# Swaps in a minibinder for a bacterial AraC-type domain

The target is a bacterial AraC-type arabinose-binding/dimerisation domain-containing protein.

Target sequence: MDPVPIYTPSDWLHDATRPPAAPFGSAGRFAVPLHGGRFDRHFHDTAELWFVAEGRAKILVDGAERYVQSGDIVLTLAGDEHDFIEVYETVRGFFAESPVPPGGRGGHRHTDPGLAAGHDVPTRPLPGDFPARHGDGAARKGTA

Starting binder: MSFDSLDDESWAEAIALNHENAKEFLRRFRENRKDSPESEAVEELLEASIEMFKQMLEQYEARR

Here is the predicted structure of the unmutated complex.
């Protein structure tokens, strides 16, 4: 059995359209633009993966701040609070969530109800300690 | 050009990187996996995501 393709023009995986055998609870694309990006700090009852396709940002996952960029994968388990803290270059990516476990629900959950409104994600210059870009041939750790 | 007009070559390169990194992530996850229904779900999610990226790359390559 093949998984449902989440990138077909007409088949977006969400609660109303998800086939019973689909390995996703939901899946789609996300973006946090430079200037005017917004995000709500939240957690899920599901596991979630973010696949960063472009951009550079600082995120929060389960109390730890981390830099992310194109090629990075972020896993959040059920209950892991996550957020976007700062954006340095417009972020675009893909997300995929596991099916909702028994007794759980889909969607964003918030430690405090006021978080549901979301917040502006500040635009900042790229920090000097931001890691080198991936994909430069993977030889950056070796000798030139 | 605006951020919404990323060309196909740049987009395909990013997807290829995500595809390779997702495969490595799954390999590492399996090596350090805890036995739990959530870990099994994460493995299934990673496998489905890897296939998704493969199909996206095939679609971009077919358009070139």
């Amino acid at each position: 059995m093949d998984p449902v393709p989440i990138y077909t023009p007409s088949d977006w995986l969400h609660d109303a359209t998800r086939p019973p055998a689909a390995p996703f609870g939901s899946a789609g694309r996300f973006a946090v633009p430079l200037h005017g990006g917004r995000f709500d700090r939240h957690f899920h009852d599901t596991a979630e993966l973010w696949f960063v396709a472009e951009g550079r940002a600082k995120i929060l996952v389960d109390g730890a701040e981390r830099y992310v960029q194109s090629g990075d994968i972020v896993l959040t388990l059920a209950g892991d609070e996550h957020d976007f803290i700062e954006v340095y270059e417009t972020v675009r990516g893909f997300f995929a969530e596991s099916p909702v476990p028994p007794g759980g629900r889909g969607g964003h959950r918030h430690t405090d109800p006021g978080l549901a409104a979301g917040h502006d994600v500040p635009t900042r210059p790229l920090p000097g300690d931001f890691p080198a870009r991936h994909g430069d041939g993977a030889a950056r750790k070796g000798t030139a | 050009m605006s951020f919404d007009s990323l060309d196909d070559e740049s987009w395909a390169e990013a997807i290829a990187l995500n595809h390779e990194n997702a495969k490595e992530f799954l390999r590492r996850f399996r090596e350090n996996r805890k036995d739990s229904p959530e870990s099994e779900a994460v493995e299934e999610l990673l496998e489905a995501s890897i296939e998704m990226f493969k199909q996206m790359l095939e679609q971009y390559e077919a358009r070139r």

All structures and effects on binding here are a prediction model's plausible guesses, not measurements.

## Alanine in place of Asn21, leucine in place of Ala48

The starting binder is the template, the best design so far. What happens without its Asn21, hydrogen-bonded to the target's Gly71 backbone, and Ala48, resting on the target's Pro23 and Phe24?

Predicted affinity falls. Leucine keeps the same neighbours, while alanine meets the target's Ile73 but cannot supply the side-chain hydrogen bond. That loss or leucine's bulk could be responsible.

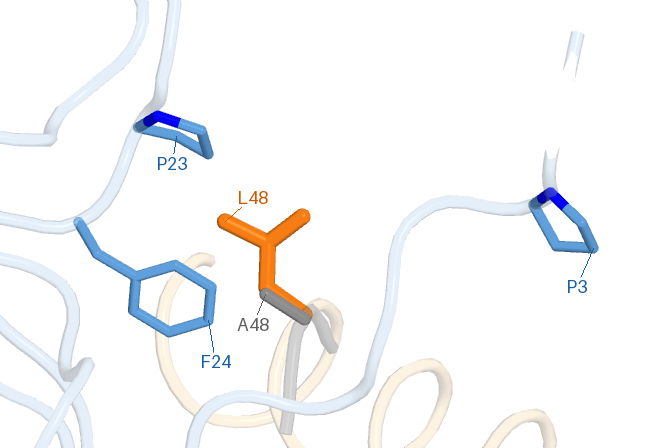
Leucine in place of Ala48 near the target's Pro3, Pro23 and Phe24, with the old side chain gray, the new orange and target residues blue. Each close-up shows one of several predicted models, with close polar atoms joined by dashes; the text goes by what most predictions agree on, which may be fewer bonds.

## Tyrosine in place of Phe3, aspartate in place of Glu51

Do the binder's Phe3, grazing the target's Arg92, and Glu51, without a lasting partner, matter?

Predicted affinity holds steady, and the template stays. Tyrosine brushes the target's Arg29 and aspartate remains free. Despite some reshuffled contacts elsewhere, both positions seem peripheral.

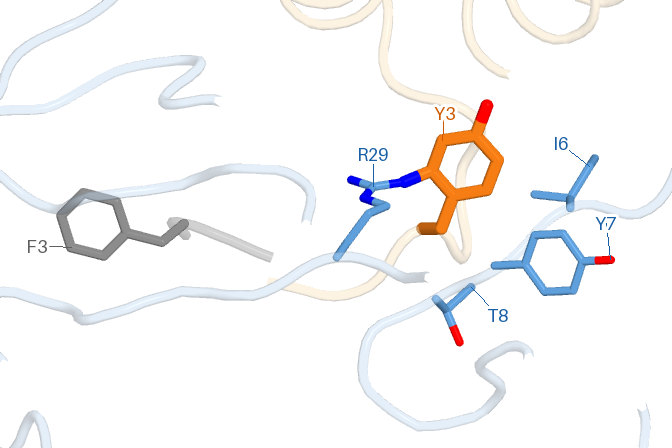
Tyrosine in place of Phe3 near the target's Tyr7 and Arg29, with the old binder overlaid on the new pose.

## Glutamate in place of Asp4, tryptophan in place of Ala22

The binder's Asp4 skims the target's Arg92, and Ala22 skims its Phe51 and Ile73. Do larger side chains help?

The modelled interface is about as good, so neither swap is kept. Glutamate finds no partner. Tryptophan covers the target's Phe51, Ala53, Ile73 and Phe94 and hydrogen-bonds to its Gly71 backbone. However, the binder moves and sheds other contacts, perhaps cancelling the gain.

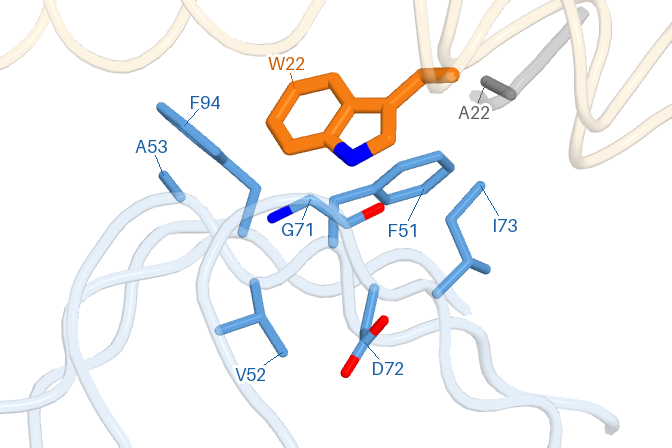
Tryptophan in place of Ala22 beside the target's Phe51, Gly71, Ile73 and Phe94.

## Alanine in place of Leu17, lysine in place of Leu45

What if the binder gives up Leu17, against the target's Gly71 and His134, and Leu45, nestled among its Phe24, Leu49, Ala96, Glu97 and Ser98?

Predicted affinity falls sharply, and the variant cannot be placed reliably. Burying lysine's charge in a largely nonpolar pocket is probably costly, though shortening Leu17 may contribute.

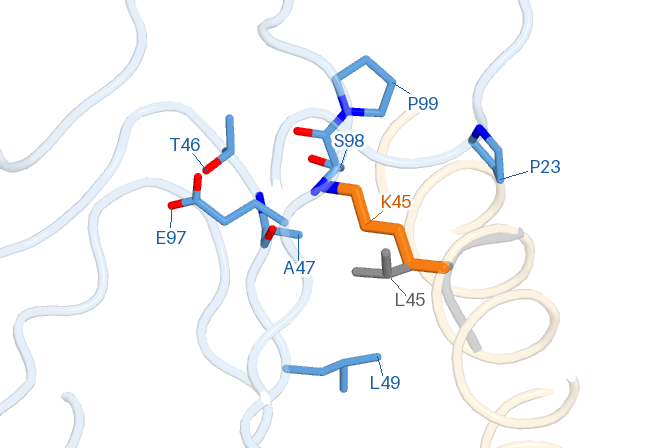
Lysine in place of Leu45, overlaid on the earlier pose near the target's Leu49, Glu97 and Ser98.

## Leucine in place of Ala14, serine in place of Met52

How does the binder fare without Ala14, on the target's Ala53, and Met52, on its Tyr7?

The modelled interface deteriorates. Leucine still meets the target's Ala53, but the binder's Trp11 loses it, and serine reaches nothing consistently. Crowding by leucine or the loss of methionine's nonpolar reach could explain this.

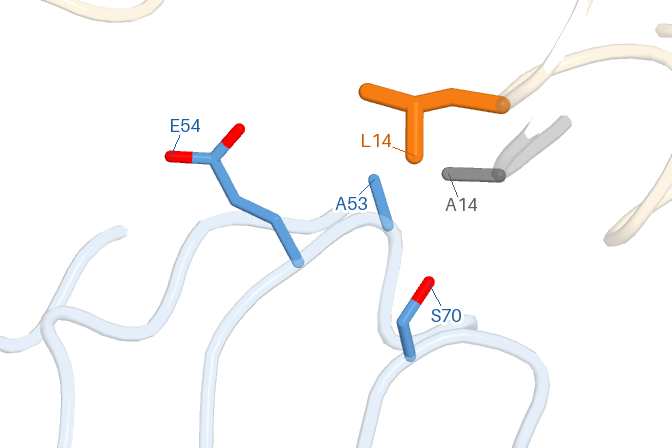
Leucine in place of Ala14 beside the target's Ala53, Glu54 and Ser70.

## Asparagine in place of Ala41, arginine in place of Leu46

The binder's Ala41 just reaches the target's Ser98, and Leu46 leans on its Leu49. Can polar residues serve here?

Predicted affinity falls steeply, leaving no trustworthy arrangement. Arginine's charge against a hydrophobic strand is a likely cause, although asparagine may also fit poorly.

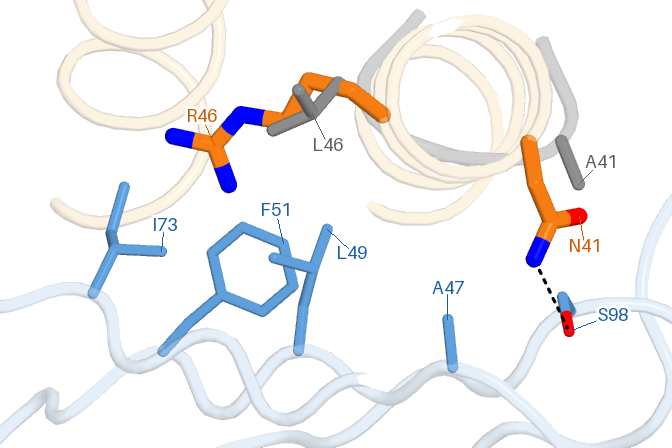
Arginine in place of Leu46 and asparagine in place of Ala41, near the target's Leu49, Phe51 and Ser98.

## Tyrosine in place of Ala41, phenylalanine in place of Gln55

What do rings do at the binder's Ala41, close to the target's Ser98, and Gln55, which has no regular contact?

The modelled interface deteriorates badly, and the binder's placement becomes uncertain. Both variants enlarging Ala41 fare poorly, hinting at limited room, but neither isolates that swap.

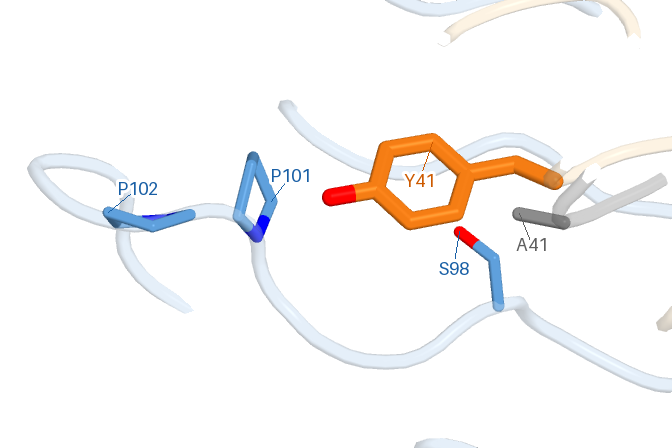
Tyrosine in place of Ala41 near the target's Ser98, Pro101 and Pro102.

## Leucine in place of Asn21, isoleucine in place of Phe29

Can aliphatic residues replace the binder's Asn21, bonded to the target's Gly71 backbone, and Phe29, lightly touching its Leu75?

Predicted affinity falls a long way, with no dependable complex. Like alanine, leucine cannot make asparagine's hydrogen bond. Removing the phenylalanine ring might also loosen the binder's own core.

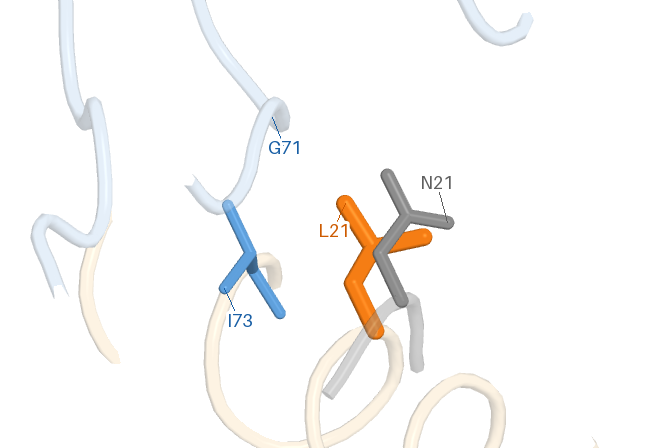
Leucine in place of Asn21 beside the target's Gly71 and Ile73.

## Tyrosine in place of Asp4, valine in place of Ala22

What follows when the binder's Asp4, grazing the target's Arg92, and Ala22, grazing its Phe51 and Ile73, become more hydrophobic?

The modelled interface deteriorates severely, and no convincing fit emerges. Size alone is an unlikely explanation, since tryptophan was tolerated at position 22. Valine's branched shape suits helices poorly, but tyrosine could equally be responsible.

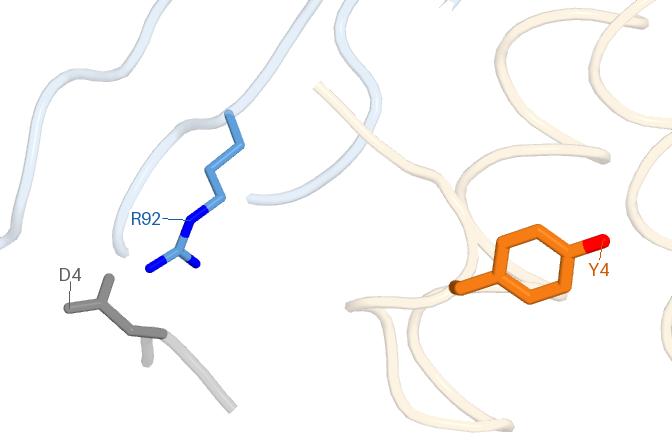
Tyrosine in place of Asp4, overlaid on the earlier pose near the target's Arg92.

## Leucine in place of Phe3, aspartate in place of Glu51

Does the binder need the ring of Phe3, at the fringe of the target's Arg92, or the length of the unpartnered Glu51?

Predicted affinity is essentially unchanged, as is the template. Leucine makes no lasting contact and aspartate only brushes the target's Val4, again suggesting peripheral positions.

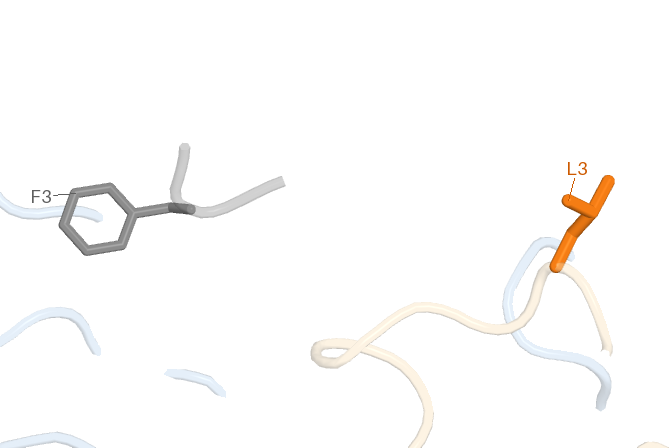
Leucine in place of Phe3, with the old binder overlaid on the new pose and no target residue close enough to draw.

## Methionine in place of Phe3, leucine in place of Glu38

The binder's Phe3 skims the target's Arg92, while Glu38 lies against its Leu77 and hydrogen-bonds to its Ala78 backbone. Are they replaceable?

Predicted affinity falls heavily, and the docking becomes unreliable. Because position 3 tolerated other swaps, losing glutamate's hydrogen bond is the likelier cause.

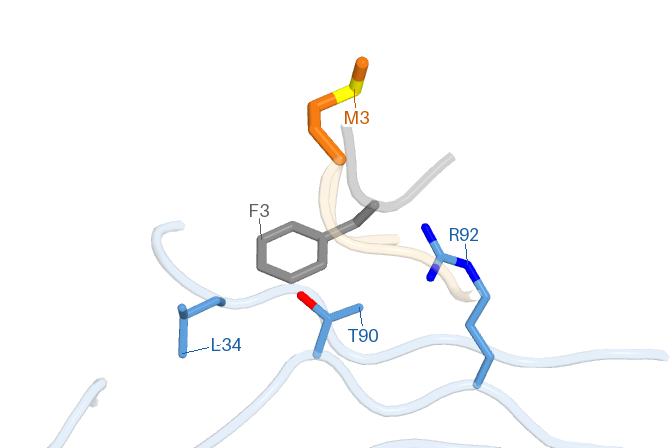
Methionine in place of Phe3, overlaid on the earlier pose near the target's Leu34, Thr90 and Arg92.

## Isoleucine in place of Leu45, serine in place of Ala48

How do modest changes affect the binder's Leu45, in the target's pocket around Leu49, and Ala48, on its Pro23 and Phe24?

The modelled interface improves, and this variant becomes the template. Isoleucine holds the target's Leu49, Glu97 and Ser98, while serine grazes its Val4. The binder's Leu46 gains the target's Phe51 as Asn18 loses it. The helix may seat better, though the contacts do not clearly explain the gain.

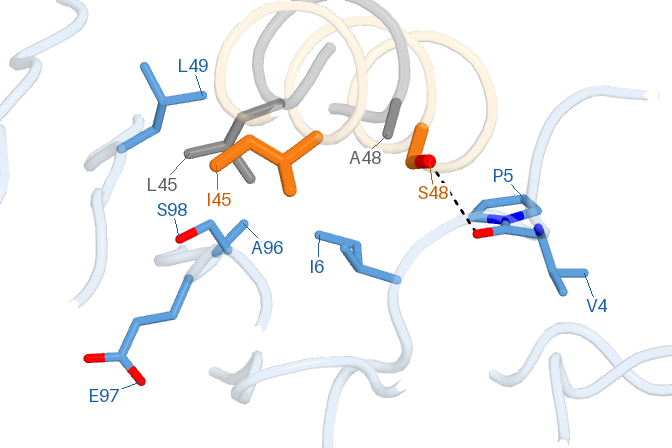
Isoleucine in place of Leu45 and serine in place of Ala48, near the target's Val4, Leu49, Glu97 and Ser98.

## Glycine in place of Asp4, valine in place of Ile15

What comes of trimming the new template's Asp4, now unpartnered, and Ile15, against the target's Phe94?

Predicted affinity rises, and both swaps carry forward into the template. Glycine stays free and valine keeps its hold on the target's Phe94. The binder resettles, bringing Trp11 onto the target's Glu54 and Asn18 onto its Ala53. A smaller side chain or a more flexible loop may permit this.

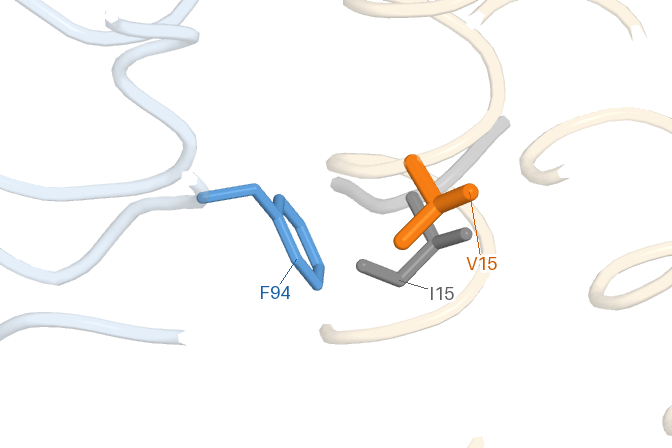
Valine in place of Ile15 beside the target's Phe94.

## Valine in place of Ser49, phenylalanine in place of Met52

The template's Ser49 sits on the target's Phe51, and Met52 now skims its Pro5 and Phe24. Does added nonpolar bulk pay?

The modelled interface deteriorates greatly. Valine retains the target's Phe51, but phenylalanine finds no stable partner. The binder moves, and its first helix loses contacts with the target's Phe51, Ala53 and Phe94, suggesting that the bulk disturbs the seating.

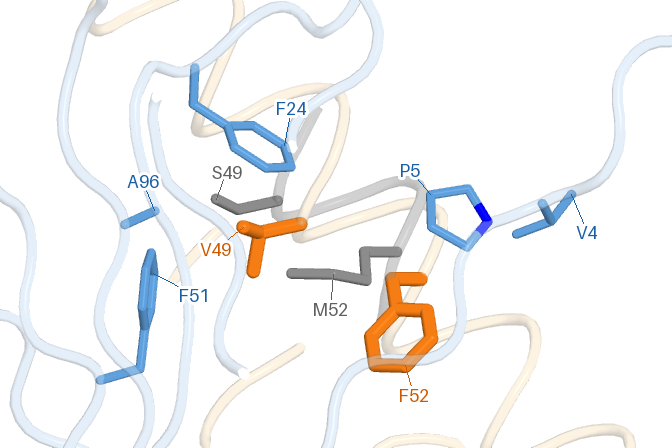
Valine in place of Ser49 and phenylalanine in place of Met52, near the target's Pro5, Phe24 and Phe51.

## Alanine in place of Val15, methionine in place of Ile45

What if the binder's Val15, on the target's Phe94, shrinks while Ile45, among its Phe24, Leu49, Glu97 and Ser98, lengthens?

Predicted affinity falls. Methionine additionally reaches the target's Ala47 and Ala96, but alanine loses its Phe94, and the repositioned binder gives up further first-helix contacts. Alanine may be too short, or methionine may displace the helices.

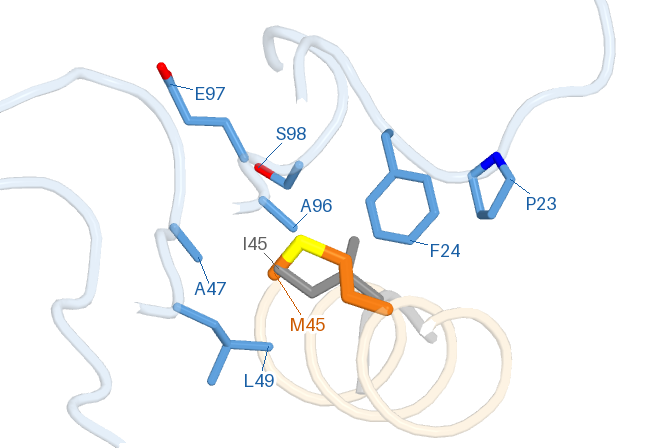
Methionine in place of Ile45 among the target's Phe24, Ala47, Leu49 and Ala96.

## Phenylalanine in place of both Ala22 and Met52

Is there room for rings at the binder's Ala22, now against the target's Phe51, and Met52, near its Pro5 and Phe24?

Predicted affinity falls drastically, with no credible placement. Both variants carrying Phe52 fare badly, casting suspicion on it, though Phe22 may also crowd this template.

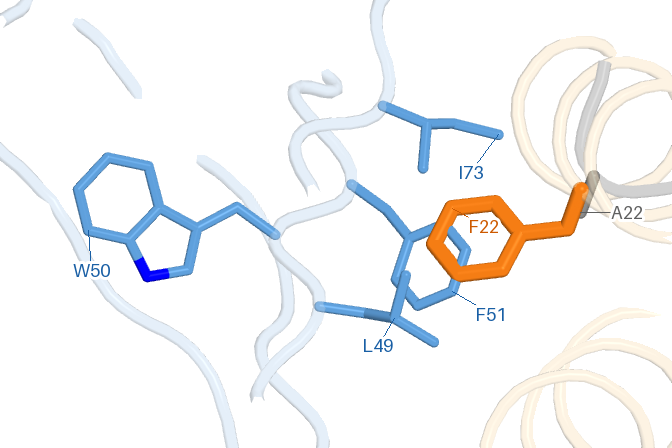
Phenylalanine in place of Ala22, overlaid on the earlier pose near the target's Leu49, Phe51 and Ile73.

## What does this target want from a binder?

The best design carries Gly4, Val15, Ile45 and Ser48. Its modelled interface is confident and far better than the start's.

Final binder: MSFGSLDDESWAEAVALNHENAKEFLRRFRENRKDSPESEAVEEILESSIEMFKQMLEQYEARR

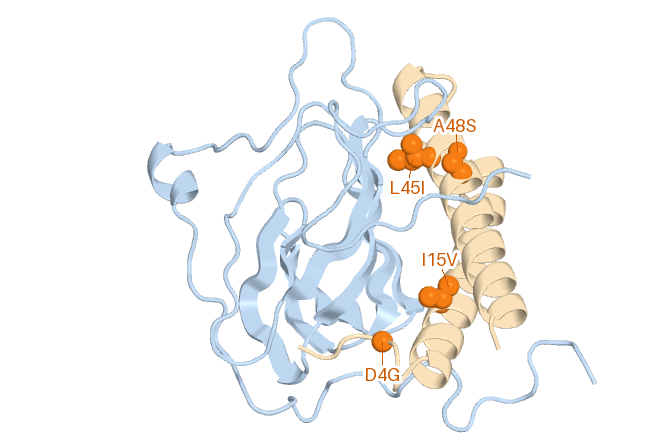
The final complex, with the target pale blue, the binder pale orange and side chains differing from the start as orange spheres.

The predictions favor nonpolar cover for the target's strand residues Leu49, Phe51, Ala53, Ile73, Leu75 and Phe94. The binder supplies aromatics at Trp11, Phe25 and Phe53, and aliphatic side chains at Val15, Leu17, Val42, Ile45, Leu46 and Met56. Small residues at binder positions 14, 22, 48 and 49 suit the close approaches.

They also favor keeping the binder's Asn18, Asn21 and Glu38, which hydrogen-bond to the target's backbone at Val52, Gly71 and Ala78, respectively.

They disfavor charge at binder positions 45 and 46, enlarging Ala41, and replacing Met52 with serine or phenylalanine, although paired swaps leave each attribution tentative. Extra contacts from a bigger side chain need not raise predicted affinity when the rest of the binder moves to accommodate it.